Editing a nanobody against a Micromonospora flavin reductase

The target is a flavin reductase from Micromonospora, or possibly one domain of it.

Target sequence: MVTVTRRPHTPIRPIWLCRACGHPWPCGEAKLALLAEYGQNRVSLFVYLAGAFGDAVDDLGKLHSGETPISGELFDRFLSWPSASSSAYRTARIEGSSPT

Starting nanobody, numbered sequentially rather than by an antibody scheme: AVQLQASGGGFVQPGGSLRLSCAASGFTSGNYLMGWFRQAPGKEREFVSAIIWSSGSGYYADSVKGRFTISRDNSKNTVYLQMNSLRAEDTATYYCARSGEPIGSFGKGFGKFGVWGQGTQVTVSS

A model of the two together, with the target as the first chain:
Amino acid sequence: MVTVTRRPHTPIRPIWLCRACGHPWPCGEAKLALLAEYGQNRVSLFVYLAGAFGDAVDDLGKLHSGETPISGELFDRFLSWPSASSSAYRTARIEGSSPT
Amino acid sequence: AVQLQASGGGFVQPGGSLRLSCAASGFTSGNYLMGWFRQAPGKEREFVSAIIWSSGSGYYADSVKGRFTISRDNSKNTVYLQMNSLRAEDTATYYCARSGEPIGSFGKGFGKFGVWGQGTQVTVSS
Repeated sequence: MVTVTRRPHTPIRPIWLCRACGHPWPCGEAKLALLAEYGQNRVSLFVYLAGAFGDAVDDLGKLHSGETPISGELFDRFLSWPSASSSAYRTARIEGSSPT
Repeated sequence: AVQLQASGGGFVQPGGSLRLSCAASGFTSGNYLMGWFRQAPGKEREFVSAIIWSSGSGYYADSVKGRFTISRDNSKNTVYLQMNSLRAEDTATYYCARSGEPIGSFGKGFGKFGVWGQGTQVTVSS
């Protein structure tokens, strides 16, 4: 584990892409870091992600010059991946690979 | 297919300025996100700046905020990065990129930088 203050895969607000790789945050590397940071404390992870989801809804809605129906896919992006931790987690990591 | 051509790199002394350009060809209509990333040898690629095409609103990494300015010229399908007060740590290959889909798709998981140009070298050294 990299020591305390270095998390290069953090979101760029208000666009919510990863500042390191440019993929939608949370990217594969961000998910790995969050799982490591929170460990088995799934409740705290979900609370954190729910806050980020709310911020992303507001930010991305503003980019569309108002209300945007970003509903279910944005929810899945932020909140569905921790509960799908086994095989689905591996699939999500593969999608997070850089296209370059 | 969209192609991006970055240019304007070069050698400059600390405190100097450079202006990078990113010209898009094959550009389809739509409100895309355009941006700049950089990568120094032995380091991960990092975000520098992005601009929302329709509004011209710019966004910046903390390390460049106040020194760099992103802008665009609609008539030339070109994005610019004005880099002022350059420092040795700004030395890197700079890449321009465009989102793969228009901004309206970002909540659907399509909002990644999906089209990448070749790099242009920026070297800041005394």

Every structure, gain, loss and neutral effect described here is computed, not measured.

The first candidate makes the edits Leu33→Phe in CDR1 and Phe106→Glu in CDR3. In the starting nanobody, which is the reference until something outranks it, Leu33 rests against target Leu17, while Phe106 lies on target Leu60 and forms a backbone hydrogen bond to target Arg77. The pair is predicted to be deleterious. No reliable binding geometry emerges. A carboxylate probably suits a leucine surface poorly, and a ring at 33 may crowd its site, but either edit could be responsible.

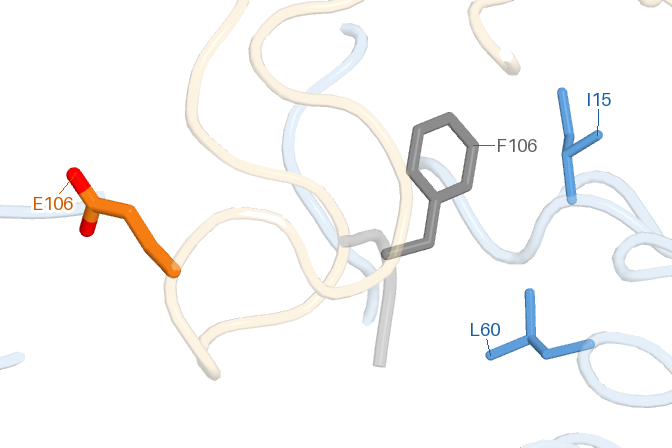
Phe106→Glu overlaid on the earlier pose, with the old side chain gray, the new one orange, and target Ile15 and Leu60 blue. Dashes in these pictures mark polar contacts in a single prediction; a bond that most other predictions lack is treated as absent in the text.

Next come Ile52→Trp in CDR2 and Gly107→His in CDR3. Ile52 contacts target Leu63, and Gly107 grazes target Glu73. This candidate ranks worse and cannot be placed on the target with confidence. Both edits add considerable bulk, so crowding is a plausible cause.

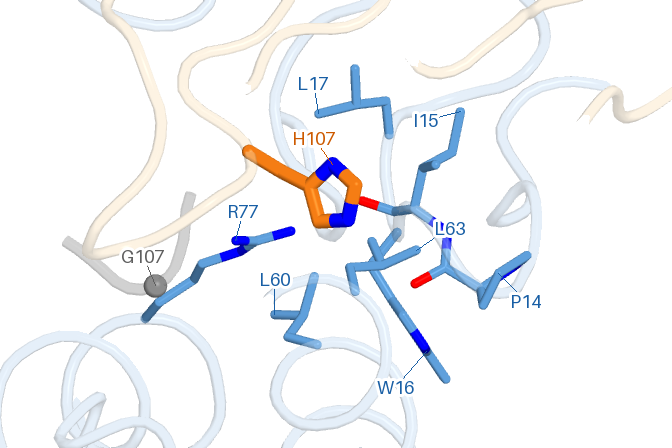
Gly107→His overlaid on the earlier pose, among target residues including Ile15, Trp16, Leu60 and Arg77.

Gly107→Met replaces the same glycine near target Glu73, together with Lys112→Gln, which changes a CDR3 lysine lying against target His23 and Pro24. The combination is predicted to be neutral. The nanobody shifts, leaving Met107 without a stable partner and Gln112 just brushing target His23. Glycine therefore seems dispensable at 107, at least when the binder can reposition.

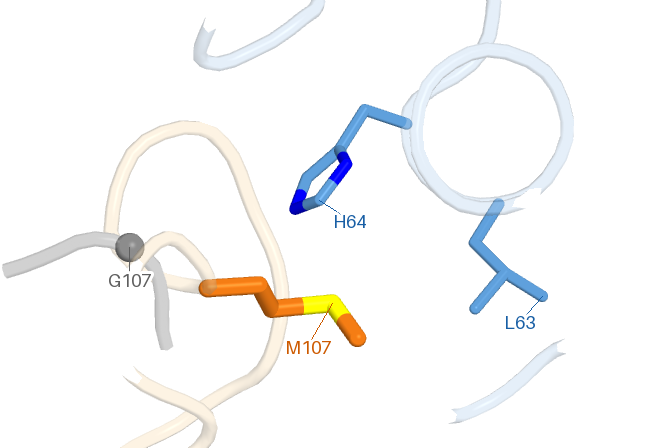
Gly107→Met near target Leu63 and His64, with the old binder overlaid on the new pose.

Another candidate combines Tyr59→Glu in CDR2 with Lys108→Pro in CDR3. Tyr59 sits against target Pro14, whereas Lys108 only skims target Glu73. These edits are expected to hurt, and they yield no dependable model of the complex. Aromatic rings stack well on proline, which glutamate cannot imitate, but a proline at 108 could also distort the binder's loop.

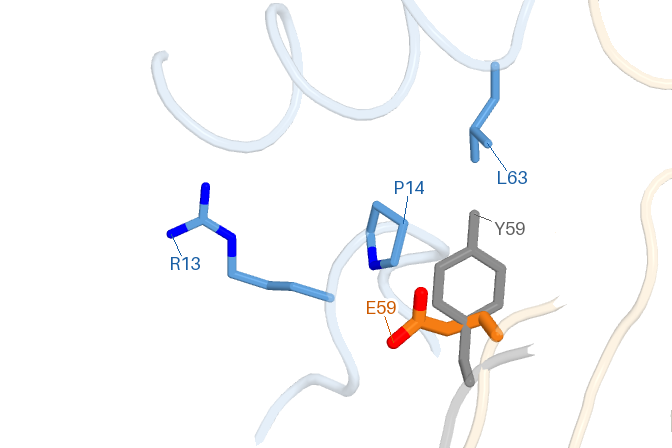
Tyr59→Glu with target Arg13, Pro14 and Leu63.

Lys112→Arg, made alone, alters the side chain that meets target His23 and Pro24. It is predicted to be tolerated, with no gain. Arginine keeps only the proline contact, suggesting that its broader charged group finds nothing extra here.

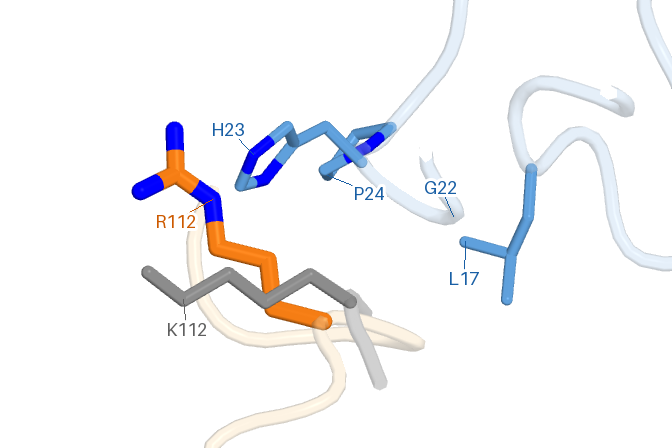
Lys112→Arg with target Leu17, Gly22, His23 and Pro24.

Lys112→Met changes that lysine again, now alongside Gly104→Thr in CDR3, where the glycine backbone hydrogen-bonds to target His64. The ranking hardly moves. Met112 still meets target Pro24, and Thr104 leans on target His64 in place of the hydrogen bond. Position 112 apparently has little need of a positive charge.

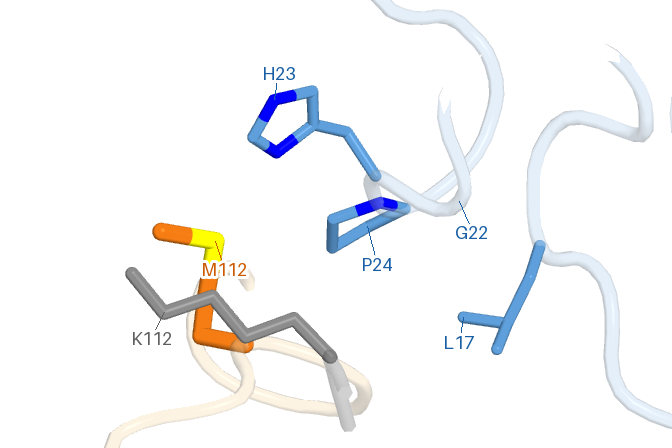
Lys112→Met with target Leu17, Gly22, His23 and Pro24.

The following candidate pairs Gly109→Leu with Lys112→Arg. Gly109, in CDR3, has no consistent contact, while Lys112 adjoins target His23 and Pro24. Predicted binding is essentially unchanged. Leu109 finds no lasting partner, and Arg112 only grazes target Pro24. A hydrophobic side chain presumably offers little unless it settles against the target.

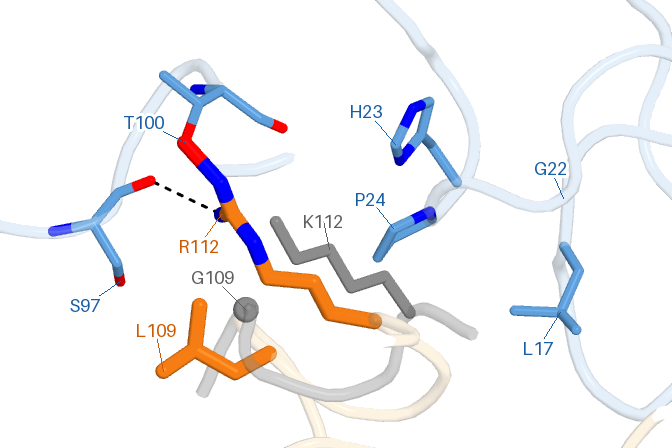
Lys112→Arg and Gly109→Leu with target Leu17, Gly22, His23, Pro24, Ser97 and Thr100.

Pro102→Ser and Ile103→Gly alter neighbouring CDR3 residues. Pro102 has no regular partner, and Ile103 lightly touches target Leu63 and His64. The effect is predicted to be neutral. Neither new residue engages the target, but binder Phe106 now reaches that same leucine and histidine, perhaps offsetting the loss of the isoleucine.

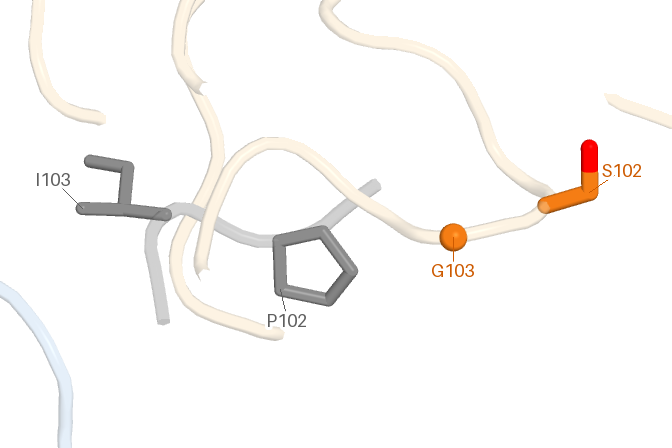
Ile103→Gly and Pro102→Ser, with the old binder overlaid on the new pose and no target residue close enough to draw.

Gly104→Asn revisits the glycine whose backbone bonds to target His64. This candidate ranks level with the reference. Like threonine, asparagine trades the hydrogen bond for packing against the histidine, apparently an even exchange. Binder Lys65 also approaches the similarly charged target Arg19, without an evident net cost.

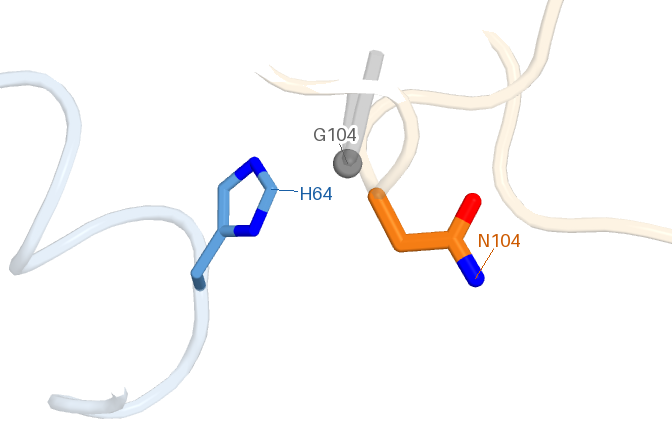
Gly104→Asn beside target His64.

Lys108→His replaces the lysine that skims target Glu73. The edit is expected neither to help nor to hurt. Histidine touches the glutamate just as faintly. Elsewhere, binder Phe47, Ile52 and Tyr59 gain contacts with target Cys21, Ile15 and Ile12, respectively, so added contacts alone do not guarantee a higher rank.

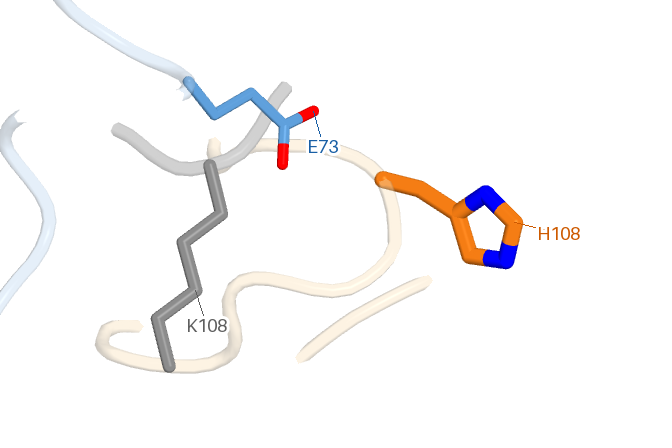
Lys108→His near target Glu73, with the old binder overlaid on the new pose.

Leu33→Asp and Gly109→Pro change the leucine resting on target Leu17 and a glycine with no settled contact. Together they are predicted to diminish binding, and no trustworthy pose is found. Burying aspartate against a leucine would be costly, and proline may restrict CDR3 unfavorably, but the two effects cannot be separated. The starting nanobody remains the reference.

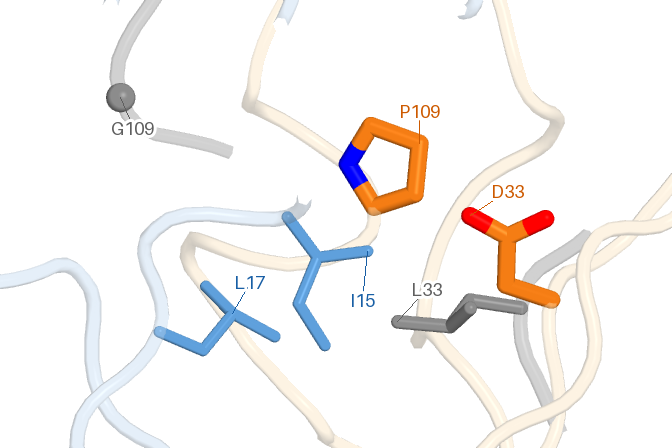
Leu33→Asp and Gly109→Pro overlaid on the earlier pose, with target Ile15 and Leu17.

Ile103→Asp and Gly109→Ile change the isoleucine brushing target Leu63 and His64 and, again, the unengaged glycine. This pair is predicted to be beneficial, and both edits enter the new reference. The nanobody repositions, with Ile109 against target Pro24 and Asp103 making no stable contact. Framework Glu46 forms a salt bridge with target Arg7, while binder Ile52 and Tyr59 reach target Ile15 and Ile12, respectively. The new nonpolar contact at 109 may contribute. Since leucine there accompanied no gain, however, isoleucine's branched shape or the partner edit probably matters too.

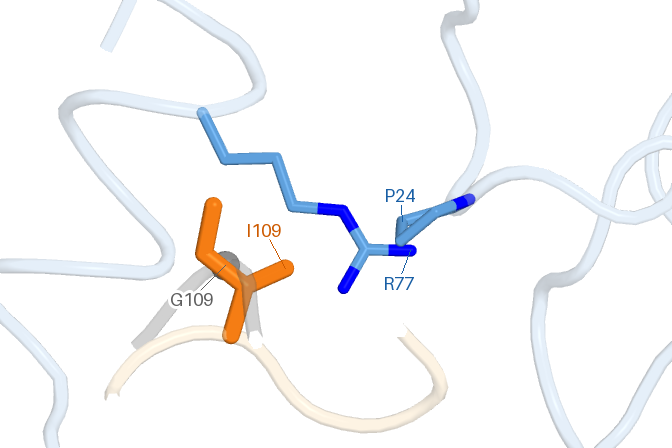
Gly109→Ile with target Pro24 and Arg77.

On this reference, Asn31→Thr replaces a CDR1 residue that hydrogen-bonds to the backbone of target Leu63. The candidate ranks about the same and is not retained. Thr31 has no steady partner, the salt bridge from binder Glu46 disappears, and binder Phe110 leaves target Leu63. None of these interactions appears essential.

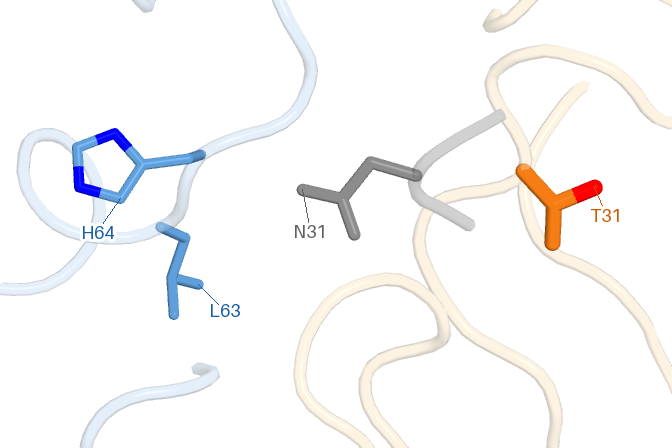
Asn31→Thr with target Leu63 and His64.

Asn31→His changes the same hydrogen-bonding residue, together with Ala50→Ile in CDR2, where alanine lightly meets target Ile15 and Leu17. The result is predicted to be severely damaging, with no convincing placement on the target. Because threonine gave up the hydrogen bond harmlessly, the likelier problem is bulk: an imidazole at 31, a branched chain at 50, or both.

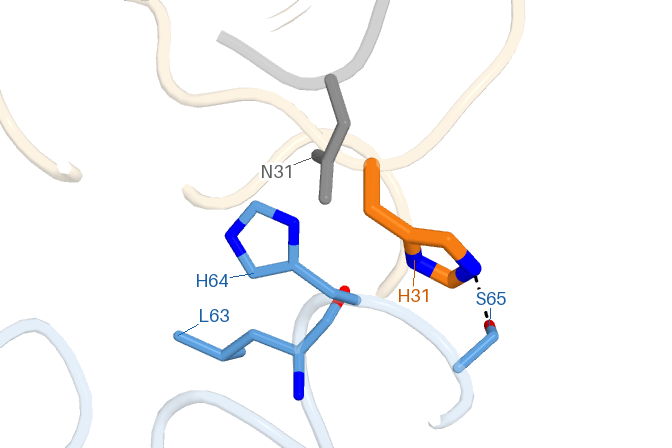
Asn31→His with target Leu63, His64 and Ser65.

Phe110→Tyr adds a hydroxyl to a CDR3 ring nestled among target Ile15, Leu60, Leu63 and His64. The edit is predicted to be neutral and is left behind. Tyr110 keeps the Leu60 contact and makes a backbone hydrogen bond to target Arg77, while binder Glu46 loses its salt bridge. The new bond may compensate for the reduced packing.

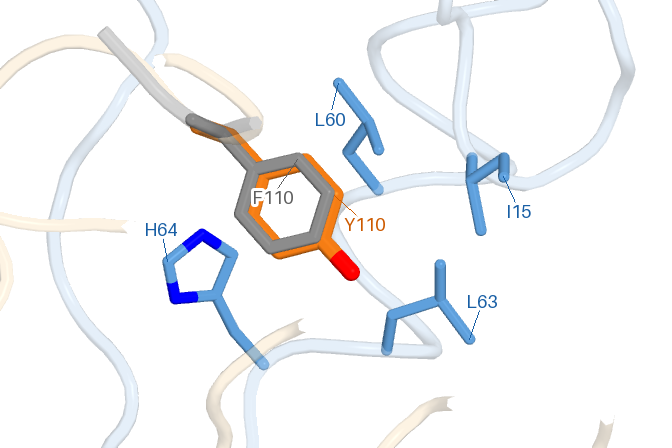
Phe110→Tyr with target Ile15, Leu60, Leu63 and His64.

The next candidate carries Phe106→Ile and Lys112→Gly. In the current reference, Phe106 no longer holds a target contact, and Lys112 lies on target Pro24. The edits are predicted to boost binding, so this becomes the reference. Ile106 is also unengaged, and Gly112 skims target Leu17, Gly22, His23 and Pro24. In a shifted pose, binder Asn31 bonds to the backbone of target Ser65, and framework Glu44 meets target Pro8 and hydrogen-bonds to target His9. The binder gives up Leu33's contact with target Leu17, Glu46's salt bridge and Phe47's backbone bond to target Ala20. Smaller side chains may permit a better overall seating, though neither edit can be credited alone.

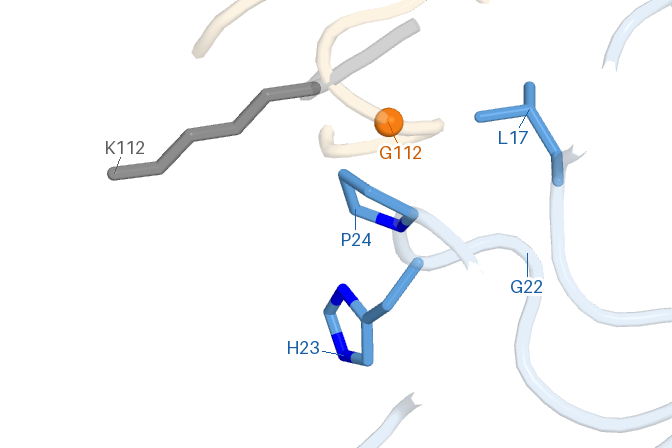
Lys112→Gly with target Leu17, Gly22, His23 and Pro24.

Lys108→Arg and Ile109→Ser follow. Lys108 now lies against target Glu67 and forms a salt bridge with target Glu73, while Ile109 contacts target Ser65 and Glu67, bonding to the latter through its backbone. This candidate ranks far worse and is discarded. The pose changes, with Arg108 on target Ile70 and Ser109 only grazing target Leu60, His64 and Ile70. Binder Glu44 loses target Pro8 and His9, and binder Asn31 switches from target Ser65 to Leu63. New packing by binder Leu33 and Ile52 evidently does not compensate. Losing isoleucine's nonpolar bulk is a plausible cause, although arginine may share the blame.

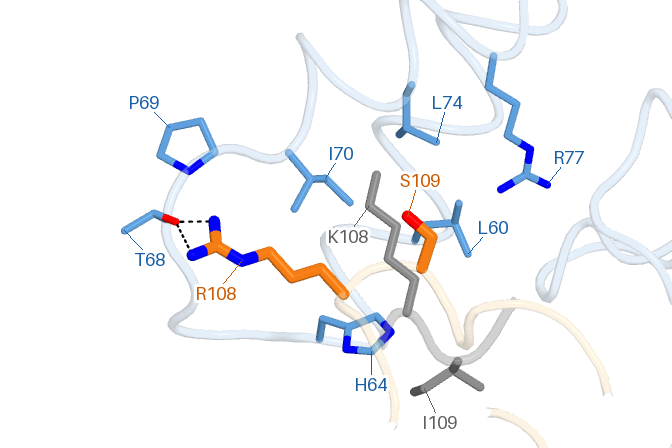
Lys108→Arg and Ile109→Ser near target residues including Leu60, His64 and Ile70, with the old binder overlaid on the new pose.

Gly104→Ala adds a methyl group to a residue that has no persistent contact in the present reference. It is predicted to be advantageous and is kept. Ala104 itself merely brushes target Glu73, but the pose shifts so that binder Ile106 reaches target Pro24 and binder Ile109 reaches target Leu74. Lys108 loses its salt bridge, and Ile109 gives up target Ser65 and the backbone bond to target Glu67. The benefit is probably indirect, with alanine favoring a loop shape that buries the isoleucines. Threonine and asparagine brought no gain here in the starting nanobody, so the effect may depend on small size or on the intervening edits.

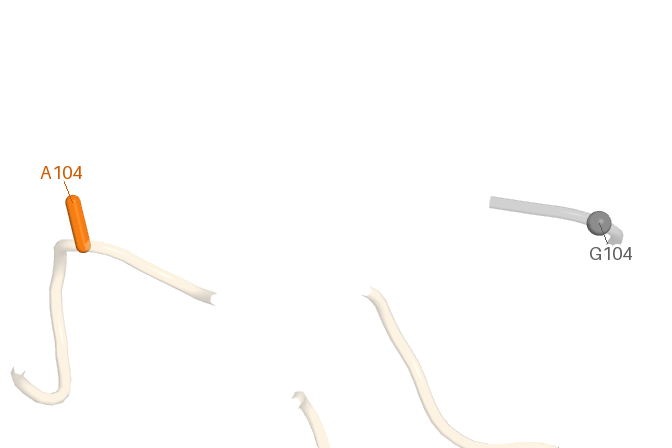
Gly104→Ala, with the old binder overlaid on the new pose and no target residue close enough to draw.

The best design thus carries Ile103→Asp, Gly104→Ala, Phe106→Ile, Gly109→Ile and Lys112→Gly, all in CDR3. It ranks far better than the start, and its interface is predicted with confidence.

Final sequence: AVQLQASGGGFVQPGGSLRLSCAASGFTSGNYLMGWFRQAPGKEREFVSAIIWSSGSGYYADSVKGRFTISRDNSKNTVYLQMNSLRAEDTATYYCARSGEPDASIGKIFGGFGVWGQGTQVTVSS

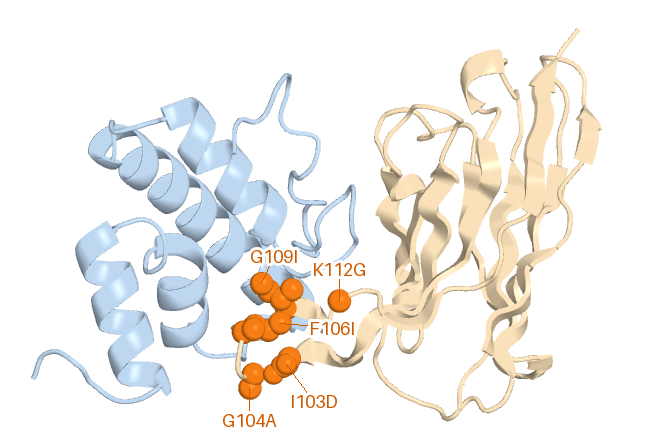
The whole final complex, with the target pale blue, the binder pale orange and side chains that differ from the start as orange spheres.

Against this target, the predictions favor a largely nonpolar binding surface. In CDR3, Ile109 lies among target Trp16, Pro24, Leu60 and Leu74, and Ile106 meets target Pro24 and Arg77. Phe113 covers target Leu17 and Gly22, while Pro102 and Lys108 engage target His64. Small residues at binder positions 104 and 112 appear to suit this arrangement. Outside CDR3, the favored design keeps aliphatic Leu33 and Ile52 against target Ile15 and Leu63, respectively, and aromatic Tyr59 against target Pro14 and Ile15.

The framework takes part as well. Its Phe37 rests on target Gly22 and its Phe47 on target Ile12 and Arg19, while its polar Glu44 and Arg45 hydrogen-bond to target His9 and the backbone of target Ala20.

The predictions disfavor candidates that put acidic side chains on the target's nonpolar patches, enlarge binder positions 33, 50 or 52, or shrink Ile109 to serine, though each warning rests on paired edits. Individual salt bridges seem expendable. What the predictions favor most is preserving the aromatic and aliphatic contacts outside CDR3 while letting that loop seat branched hydrophobic side chains around target Pro24.